# Mutational analysis of a nanobody against an anti-sigma factor antagonist

Target, an anti-sigma factor antagonist from an Acidobacteriota bacterium: MGLQISIRESADVTILDLQGKATIGVDGDLLSVQLKKLVAKGVRKLLLNLEDVTQLDSSGISAVVGTYVSLSRQGGSLKLLCPGGRVHDVLRVIRLADFIPTFENETQALASFRPQGYAAKP

Starting nanobody (VHH): QVQLVESGGGLVQAGDSLRLSCAASGLTISNAPMGWFRQAPGREREFVASIANNRSYTYGTDSVKGRFAISRDNAKNTMYLQMNSLKPEDTAVYYCAALARDSSGEYFLYWGQGTQVTVSS

Folding the sequences together gives this model.
Amino acid sequence: MGLQISIRESADVTILDLQGKATIGVDGDLLSVQLKKLVAKGVRKLLLNLEDVTQLDSSGISAVVGTYVSLSRQGGSLKLLCPGGRVHDVLRVIRLADFIPTFENETQALASFRPQGYAAKP
Amino acid sequence: QVQLVESGGGLVQAGDSLRLSCAASGLTISNAPMGWFRQAPGREREFVASIANNRSYTYGTDSVKGRFAISRDNAKNTMYLQMNSLKPEDTAVYYCAALARDSSGEYFLYWGQGTQVTVSS
């Protein structure tokens, strides 16, 4: 089993809980399709929870960046929840956490979607 | 092919202002998240500020907040960093960067060559 995806909502924020590997192949395709479906359904505030992701490669990264760009064009936003660990270190090394607001705490991440909320870099 | 070219660096005194420019070719900046980084001698390259591809969101570090402002002019395909109240600690090579698709459709982080900013006390 590669990637499992669960969907939650908190107010007007859609939360995607990912578990496993977001890598090239079936799992990366699954992530990309699910993200595109959410945007097509009108989701505009999306929090991607990477806490239980064990591996993220260039395919997974491209799905995330593509969704960020698409949501930004539609006046929405994509933000990341990554409490630490190996994937967080990867996001820092490749600088993705510098371009996409990334939080270690879900409460802070959800609060950042309020109307006056841009996130300062931690 | 994507190219990012910084300009506007130089030697200034503490308290002065500079505006850095990042001219892009091979990408349309309204389609790419872009940002500024800096690297002082002997230190790791550090994030300064970034701007979303639609200008609706900007994001910057605490050390430059209130002093530096990132912006873009889509018609000129150019990103800017306005640096005010410069301090000797801001001395670094400043790089612009963009998350853009290559010919294969994959996103990559592209870098400029850098421009030196030196702030004397």

The site comprised a helical face of the target, from Ser62 to Arg73, and a neighboring patch around Arg95, Asp98 and Phe99. All three nanobody CDRs and part of the framework contacted it. The structures were computed rather than measured, so every effect on binding is a prediction. Numbering is sequential along each chain, not by an antibody scheme. All mutations were in the nanobody, and each mutant was compared with the parent sequence, the best design up to that point.

## 1. Tyr59Met

Tyr59Met made predicted binding far stronger and was carried forward. In CDR2, Tyr59 had rested against target Ala120, whereas methionine lay along target Asp98, Phe99, Ile100 and Pro101. Its flexible, nonpolar side chain probably fitted this largely hydrophobic stretch better than a rigid ring.

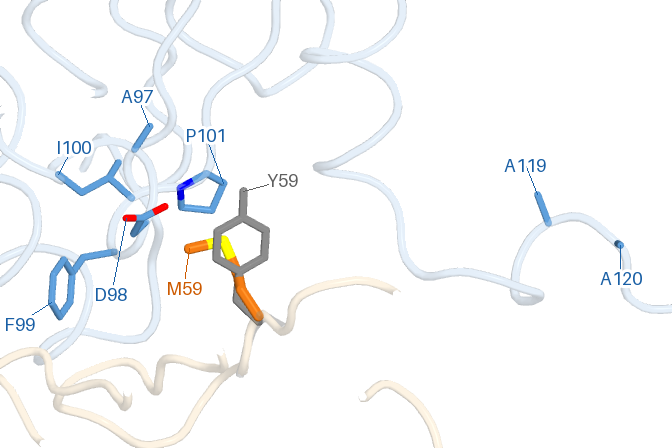
Tyr59Met beside target Asp98 to Pro101 and Ala120, with the old side chain gray, the new one orange and target residues blue. Dashes in these pictures mark polar contacts in a single prediction; a bond that most other predictions lack is treated as absent in the text.

## 2. Asn31Asp/Leu99Trp

Asn31Asp/Leu99Trp ranked better and became the parent sequence. In CDR1, Asn31 had only grazed target Val69 and Arg73, while aspartate formed a salt bridge with Arg73. In CDR3, tryptophan kept the leucine's contacts with target Val65 and Phe99 and also reached Ile61 and Leu96. Either charge pairing or fuller hydrophobic packing could have supplied the gain.

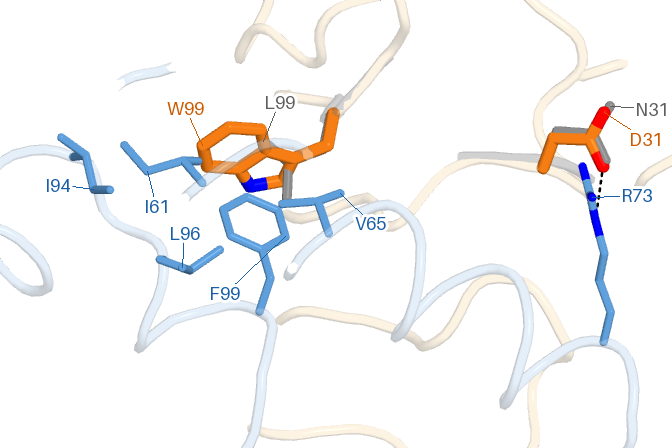
Leu99Trp and Asn31Asp with target Ile61, Val65, Arg73, Leu96 and Phe99.

## 3. Asn53Gly

Asn53Gly left predicted binding about the same, and the parent sequence was kept. Glycine gave up this CDR2 residue's contact with target Val69 and hydrogen bond to Ser72, and nanobody Asn54 and Tyr57 also lost hydrogen bonds. New contacts of nanobody Asp31 with target Arg73 and nanobody Ala52 with target Tyr68 may have compensated.

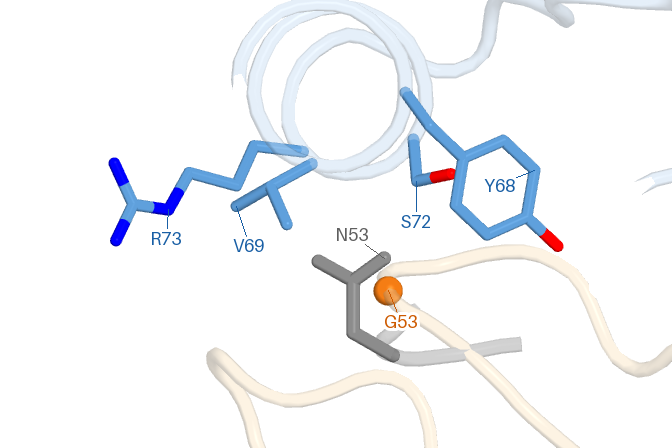
Asn53Gly near target Tyr68, Val69, Ser72 and Arg73.

## 4. Ser50Gly/Asn53Met/Tyr107Ser

Ser50Gly/Asn53Met/Tyr107Ser was a far poorer predicted binder and could not be placed reliably on the target. Ser50 in CDR2 had hydrogen-bonded to the target's Asp98 backbone, Asn53 had bonded to Ser72, and Tyr107 in CDR3 had covered target Ser62, Val65, Gly66 and Val69. Losing that broad aromatic cover was a plausible cause, though it was not tested alone.

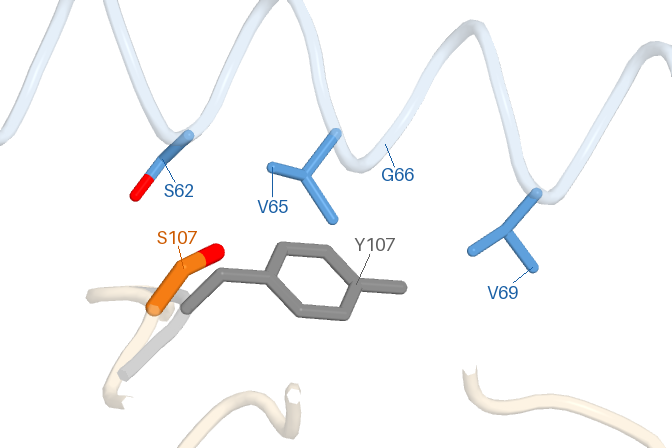
Tyr107Ser, laid onto the parent's pose, with target Ser62, Val65, Gly66 and Val69.

## 5. Asp31Gln/Tyr107Phe

Asp31Gln/Tyr107Phe ranked far worse. Neutral Gln31 lost the salt bridge to target Arg73, and the nanobody shifted, leaving Phe107 off its helical patch and just brushing target Gln55. Nanobody Asn53 and Glu106 also lost hydrogen bonds. The missing charge may have loosened the complex, but its effect could not be separated from that of the missing tyrosine hydroxyl.

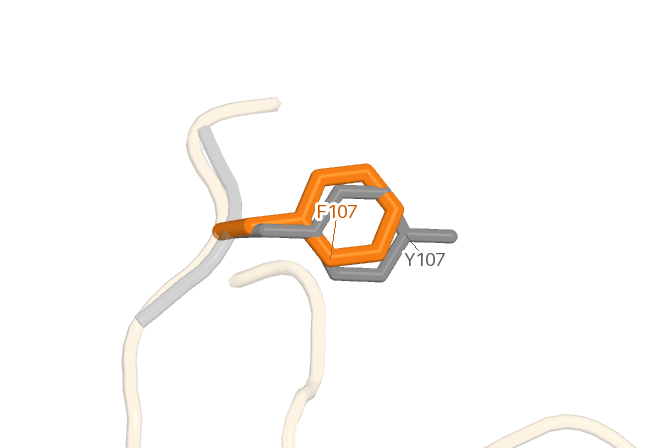
Tyr107Phe, with the old binder laid onto the new pose and no target residue close enough to draw.

## 6. Asp31Glu/Asn54Arg/Leu109Val

With Asp31Glu/Asn54Arg/Leu109Val, predicted binding was far weaker, and no dependable pose emerged. Glu31 kept the charge but lengthened the side chain facing target Arg73. Arg54 replaced a CDR2 residue bonded to the target's Ser72 backbone, and Val109 shortened a CDR3 side chain that had met target Arg95 and Phe99. Any of these could have spoiled the fit.

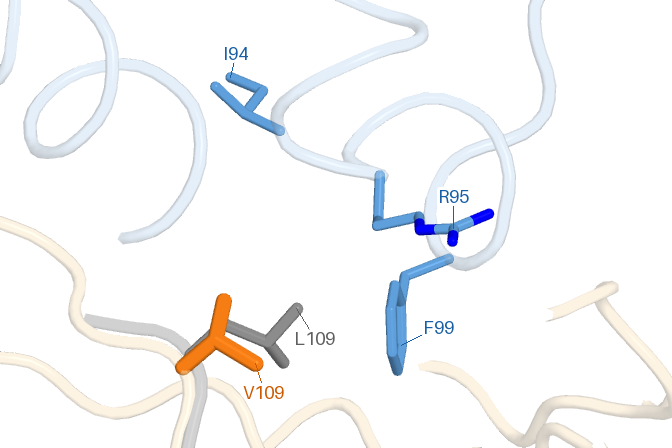
Leu109Val, laid onto the parent's pose, with target Ile94, Arg95 and Phe99.

## 7. Met59Tyr/Trp99Leu

Met59Tyr/Trp99Leu, which restored two starting residues, ranked far worse. Tyr59 only skimmed target Asp98, and Leu99 no longer reached target Ile61 or Leu96. The result agreed with the first two mutants and suggested that Asp31 could not make up for the lost hydrophobic packing.

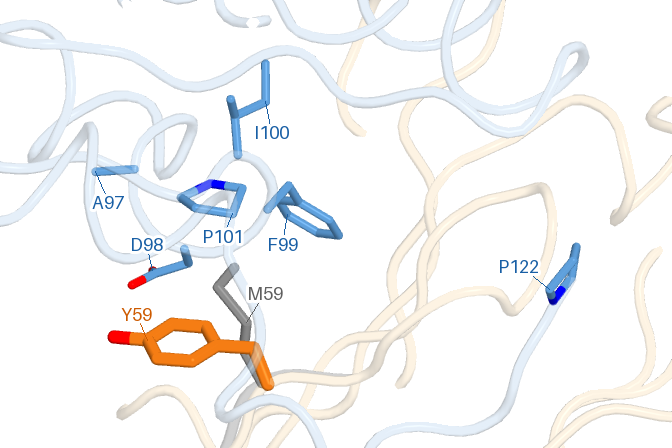
Met59Tyr beside target Asp98, Phe99, Ile100 and Pro101.

## 8. Ala52Val/Tyr57Arg/Tyr107Trp

Ala52Val/Tyr57Arg/Tyr107Trp was a better predicted binder and became the parent sequence. In CDR2, Ala52 had scarcely reached target Tyr68, whereas the larger valine pressed against Tyr68 and Ser72. Arg57 gave up the tyrosine's hydrogen bonds to target Tyr68 and the Phe99 backbone, bonding to the Asp98 backbone while staying against Pro101. Trp107 reproduced the contacts of Tyr107, and framework Trp111 gained contact with target Arg95. Better filling at position 52 may have helped, but no mutation was isolated.

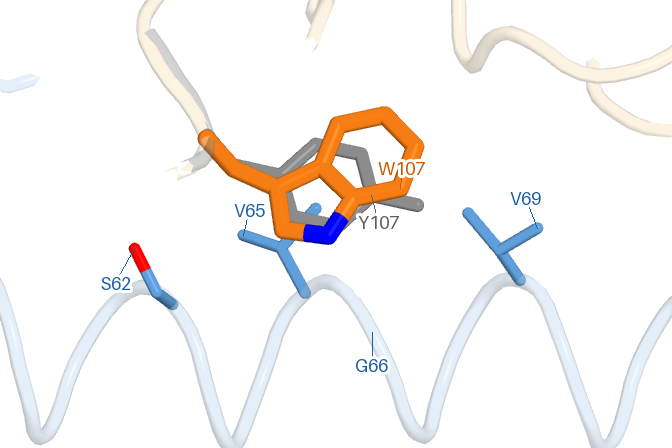
Tyr107Trp against target Ser62, Val65, Gly66 and Val69.

## 9. Pro33Val/Val52Met/Trp99Phe

Pro33Val/Val52Met/Trp99Phe made predicted binding far weaker and left the pose uncertain. Pro33 in CDR1 had sat against target Tyr68 and Val69, next to the surface covered by Val52, while Trp99 had occupied the hydrophobic patch around target Leu96. All replacements were nonpolar, suggesting that shape mattered as well as hydrophobicity.

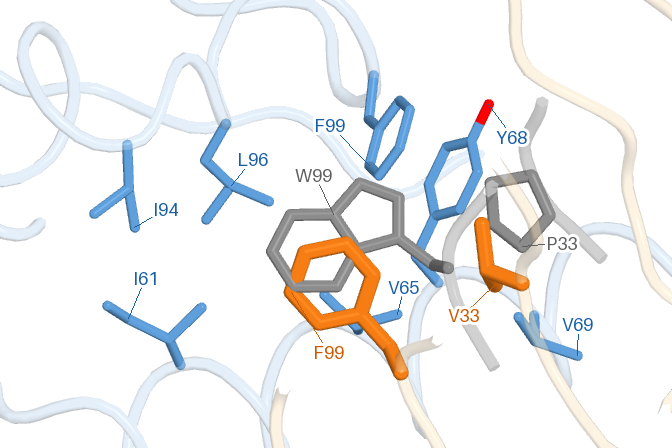
Trp99Phe and Pro33Val with target Ile61, Val65, Tyr68, Val69, Leu96 and Phe99.

## 10. Asn53Tyr/Arg57Glu

Asn53Tyr/Arg57Glu ranked about level with the parent sequence, which was retained. Tyr53 met target Ser72 and Arg73 as asparagine had. Glu57 lost the arginine's contacts with target Asp98 and Pro101, while nanobody Arg55 gained a hydrogen bond to target Ser72. Arg57 therefore appeared dispensable, at least alongside Tyr53.

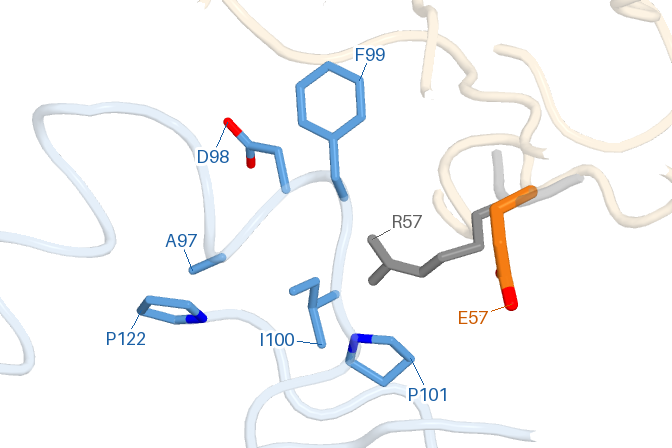
Arg57Glu near target Asp98, Phe99 and Pro101.

## 11. Val52Ala/Asn53Gly/Trp99Pro

For Val52Ala/Asn53Gly/Trp99Pro, predicted binding was weaker. Ala52 lost target Tyr68, Gly53 made a backbone hydrogen bond to Ser72, and Pro99 touched target Val69 and Phe99 but not Ile61, Val65 or Leu96. The nanobody shifted, separating framework Phe37 and Arg45 from target Arg95. A new salt bridge between nanobody Glu44 and target Arg92 apparently did not offset these losses.

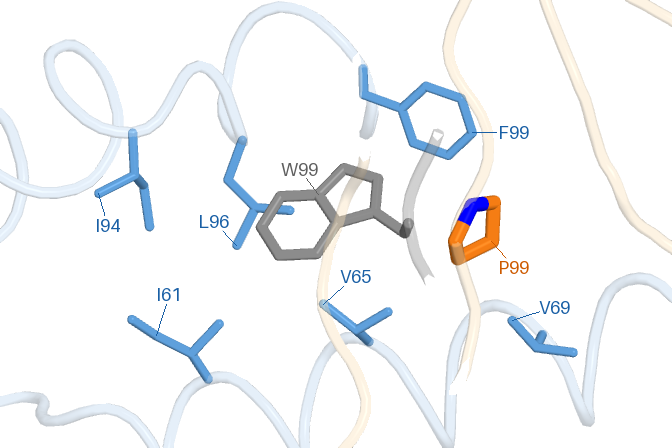
Trp99Pro with target Ile61, Val65, Val69, Leu96 and Phe99.

## 12. Asp31Ala/Pro33Phe

Asp31Ala/Pro33Phe ranked far worse, with no trustworthy model of the complex. Alanine could not pair with target Arg73, and phenylalanine may have been too bulky for the space that proline occupied against target Tyr68 and Val69.

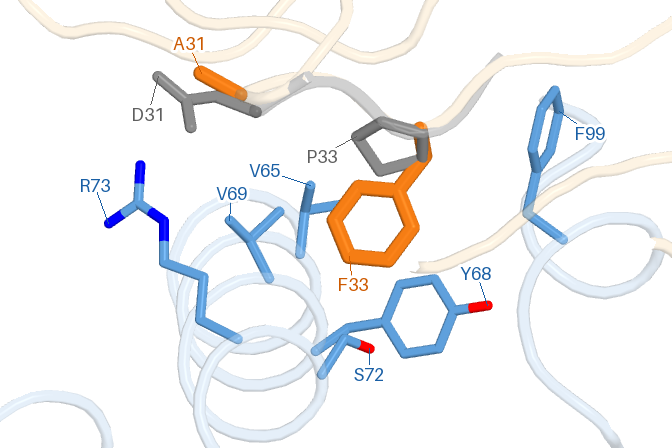
Pro33Phe and Asp31Ala, laid onto the parent's pose, near target Tyr68, Val69 and Arg73.

## 13. Ser50Met/Arg57Val/Trp99Val

Ser50Met/Arg57Val/Trp99Val was a much poorer predicted binder whose placement was unresolved. Val57 could not offer arginine's side-chain hydrogen bonding near target Asp98. Met50 may have crowded target Phe99, while Val99 was probably too short to span the patch from target Ile61 to Leu96.

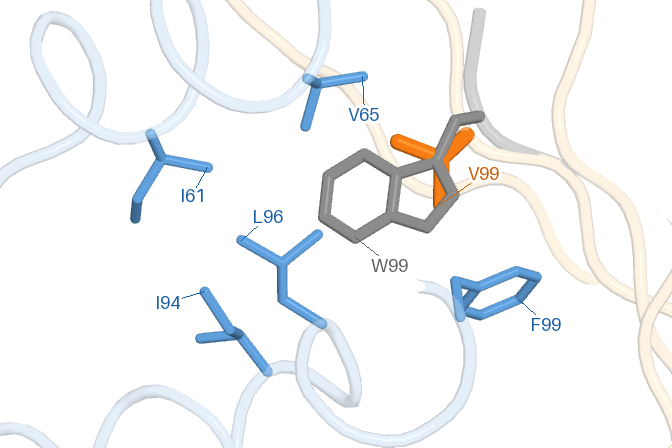
Trp99Val, laid onto the parent's pose, with target Ile61, Val65, Leu96 and Phe99.

## 14. Trp107Phe

Trp107Phe had little effect on predicted binding and was not adopted. Phenylalanine lost target Val69 but kept the backbone hydrogen bond to Ser62 and the contacts with Ser62, Val65 and Gly66. A smaller aromatic ring thus seemed sufficient. This cast suspicion on Asp31Gln in mutant 5, although that parent sequence differed.

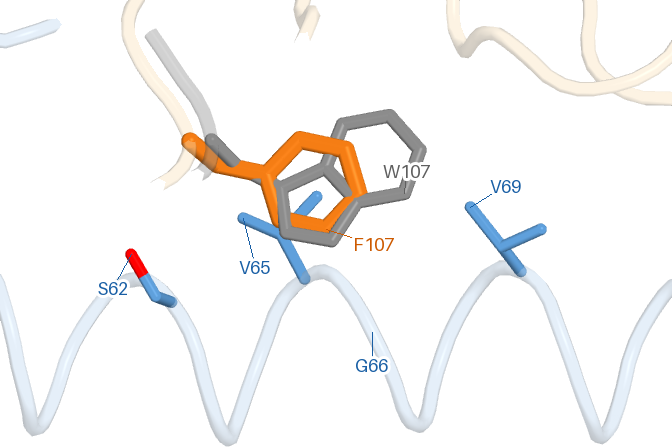
Trp107Phe against target Ser62, Val65, Gly66 and Val69.

## 15. Gly35Ser/Arg55His/Arg57Lys

Gly35Ser/Arg55His/Arg57Lys ranked far worse. Ser35 in CDR1 made fuller contact with target Phe99, and Lys57 kept the bond to the target's Asp98 backbone but lost Pro101. In CDR2, the shorter His55 lost arginine's hydrogen bonds to target Ser77 and the Gly76 backbone. That loss was a likely contributor, since mutant 10 had tolerated replacing Arg57.

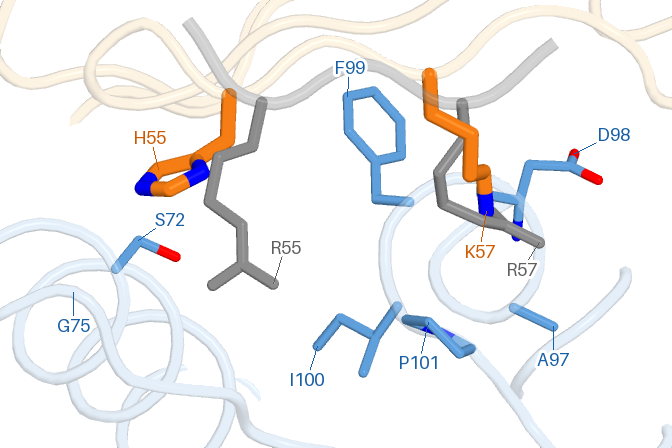
Arg57Lys and Arg55His with target Ser72, Gly75, Asp98 and Pro101.

## 16. Arg57Tyr/Glu106Gly/Trp107Tyr

Arg57Tyr/Glu106Gly/Trp107Tyr greatly weakened predicted binding. The nanobody moved, Tyr57 and Gly106 made no lasting contacts, and Tyr107 lay against target Ser58 instead of its former patch. Both tyrosines had worked in earlier parent sequences, which pointed tentatively to Glu106Gly. It removed a hydrogen bond to target Ser58 and may have made CDR3 more flexible.

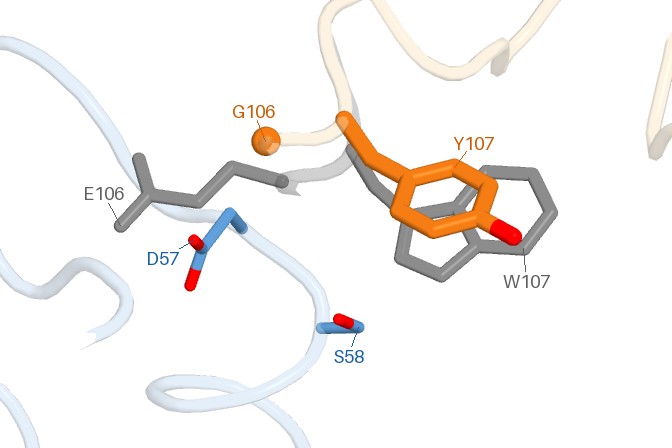
Trp107Tyr and Glu106Gly, with the old binder laid onto the new pose, near target Asp57 and Ser58.

## 17. Arg55Leu/Trp99Phe

Arg55Leu/Trp99Phe was a far poorer predicted binder. Nonpolar Leu55 could not replace the hydrogen bonds to target Gly76 and Ser77, and Phe99 of the nanobody fell short of target Leu96. Framework Arg45 also lost its backbone bond to target Arg95. The result echoed mutant 15, though either mutation could have been responsible.

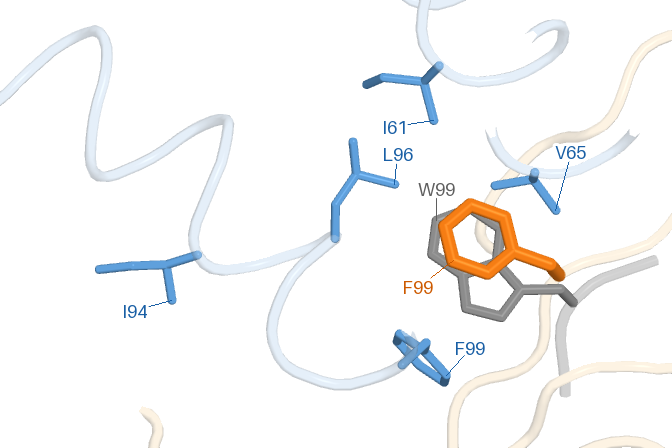
Trp99Phe with target Ile61, Val65, Leu96 and Phe99.

## 18. Ser50Phe/Glu106Ser

Ser50Phe/Glu106Ser ranked far worse and yielded no convincing pose. A bulky ring at position 50 may have collided with target Phe99, and Ser106 was probably too short to keep glutamate's hydrogen bond to target Ser58.

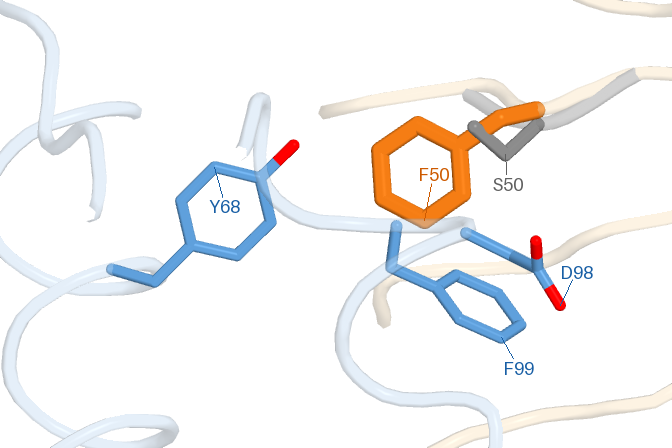
Ser50Phe, laid onto the parent's pose, beside target Tyr68, Asp98 and Phe99.

## Final design and interface requirements

Mutant 8 was the best design overall. It carried Asn31Asp/Ala52Val/Tyr57Arg/Tyr59Met/Leu99Trp/Tyr107Trp, ranked far better than the starting nanobody and had a confidently predicted interface.

Final nanobody: QVQLVESGGGLVQAGDSLRLSCAASGLTISDAPMGWFRQAPGREREFVASIVNNRSRTMGTDSVKGRFAISRDNAKNTMYLQMNSLKPEDTAVYYCAAWARDSSGEWFLYWGQGTQVTVSS

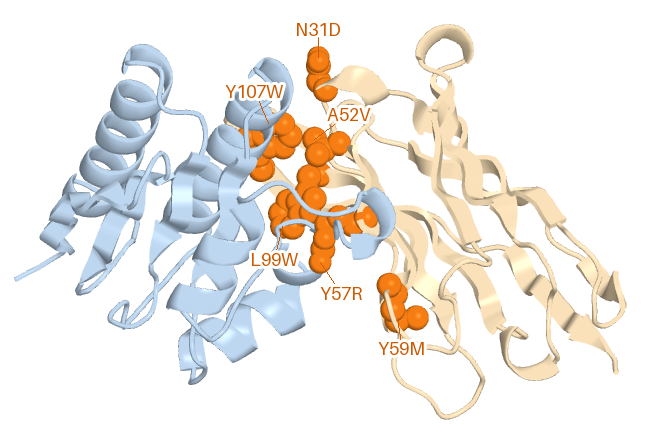
The final complex, with the target pale blue, the nanobody pale orange and side chains that differ from the start shown as orange spheres.

The predictions favored hydrophobic cover of the target's helical face and Phe99 patch. Nanobody Trp99 spanned target Ile61, Val65, Leu96 and Phe99, and an aromatic residue at position 107 lay over target Ser62 to Gly66. Compact Pro33 and Val52 fitted against target Tyr68, while Phe37, Arg45, Phe47, Leu109 and Trp111 supported the region around target Arg95, Asp98 and Phe99. Methionine was strongly preferred to tyrosine at position 59, although it was not among the final model's main contacts.

The favored polar residues were Asp31 opposite target Arg73, Arg55 reaching target Gly76 and Ser77, and Glu106 bonding to target Ser58. Positions 53 and 57 appeared more tolerant. The predictions argued against shrinking Trp99, losing the aromatic ring at 107, adding bulk at 33 or 50, or replacing those polar residues, though each of these warnings rested on mutants with several changes.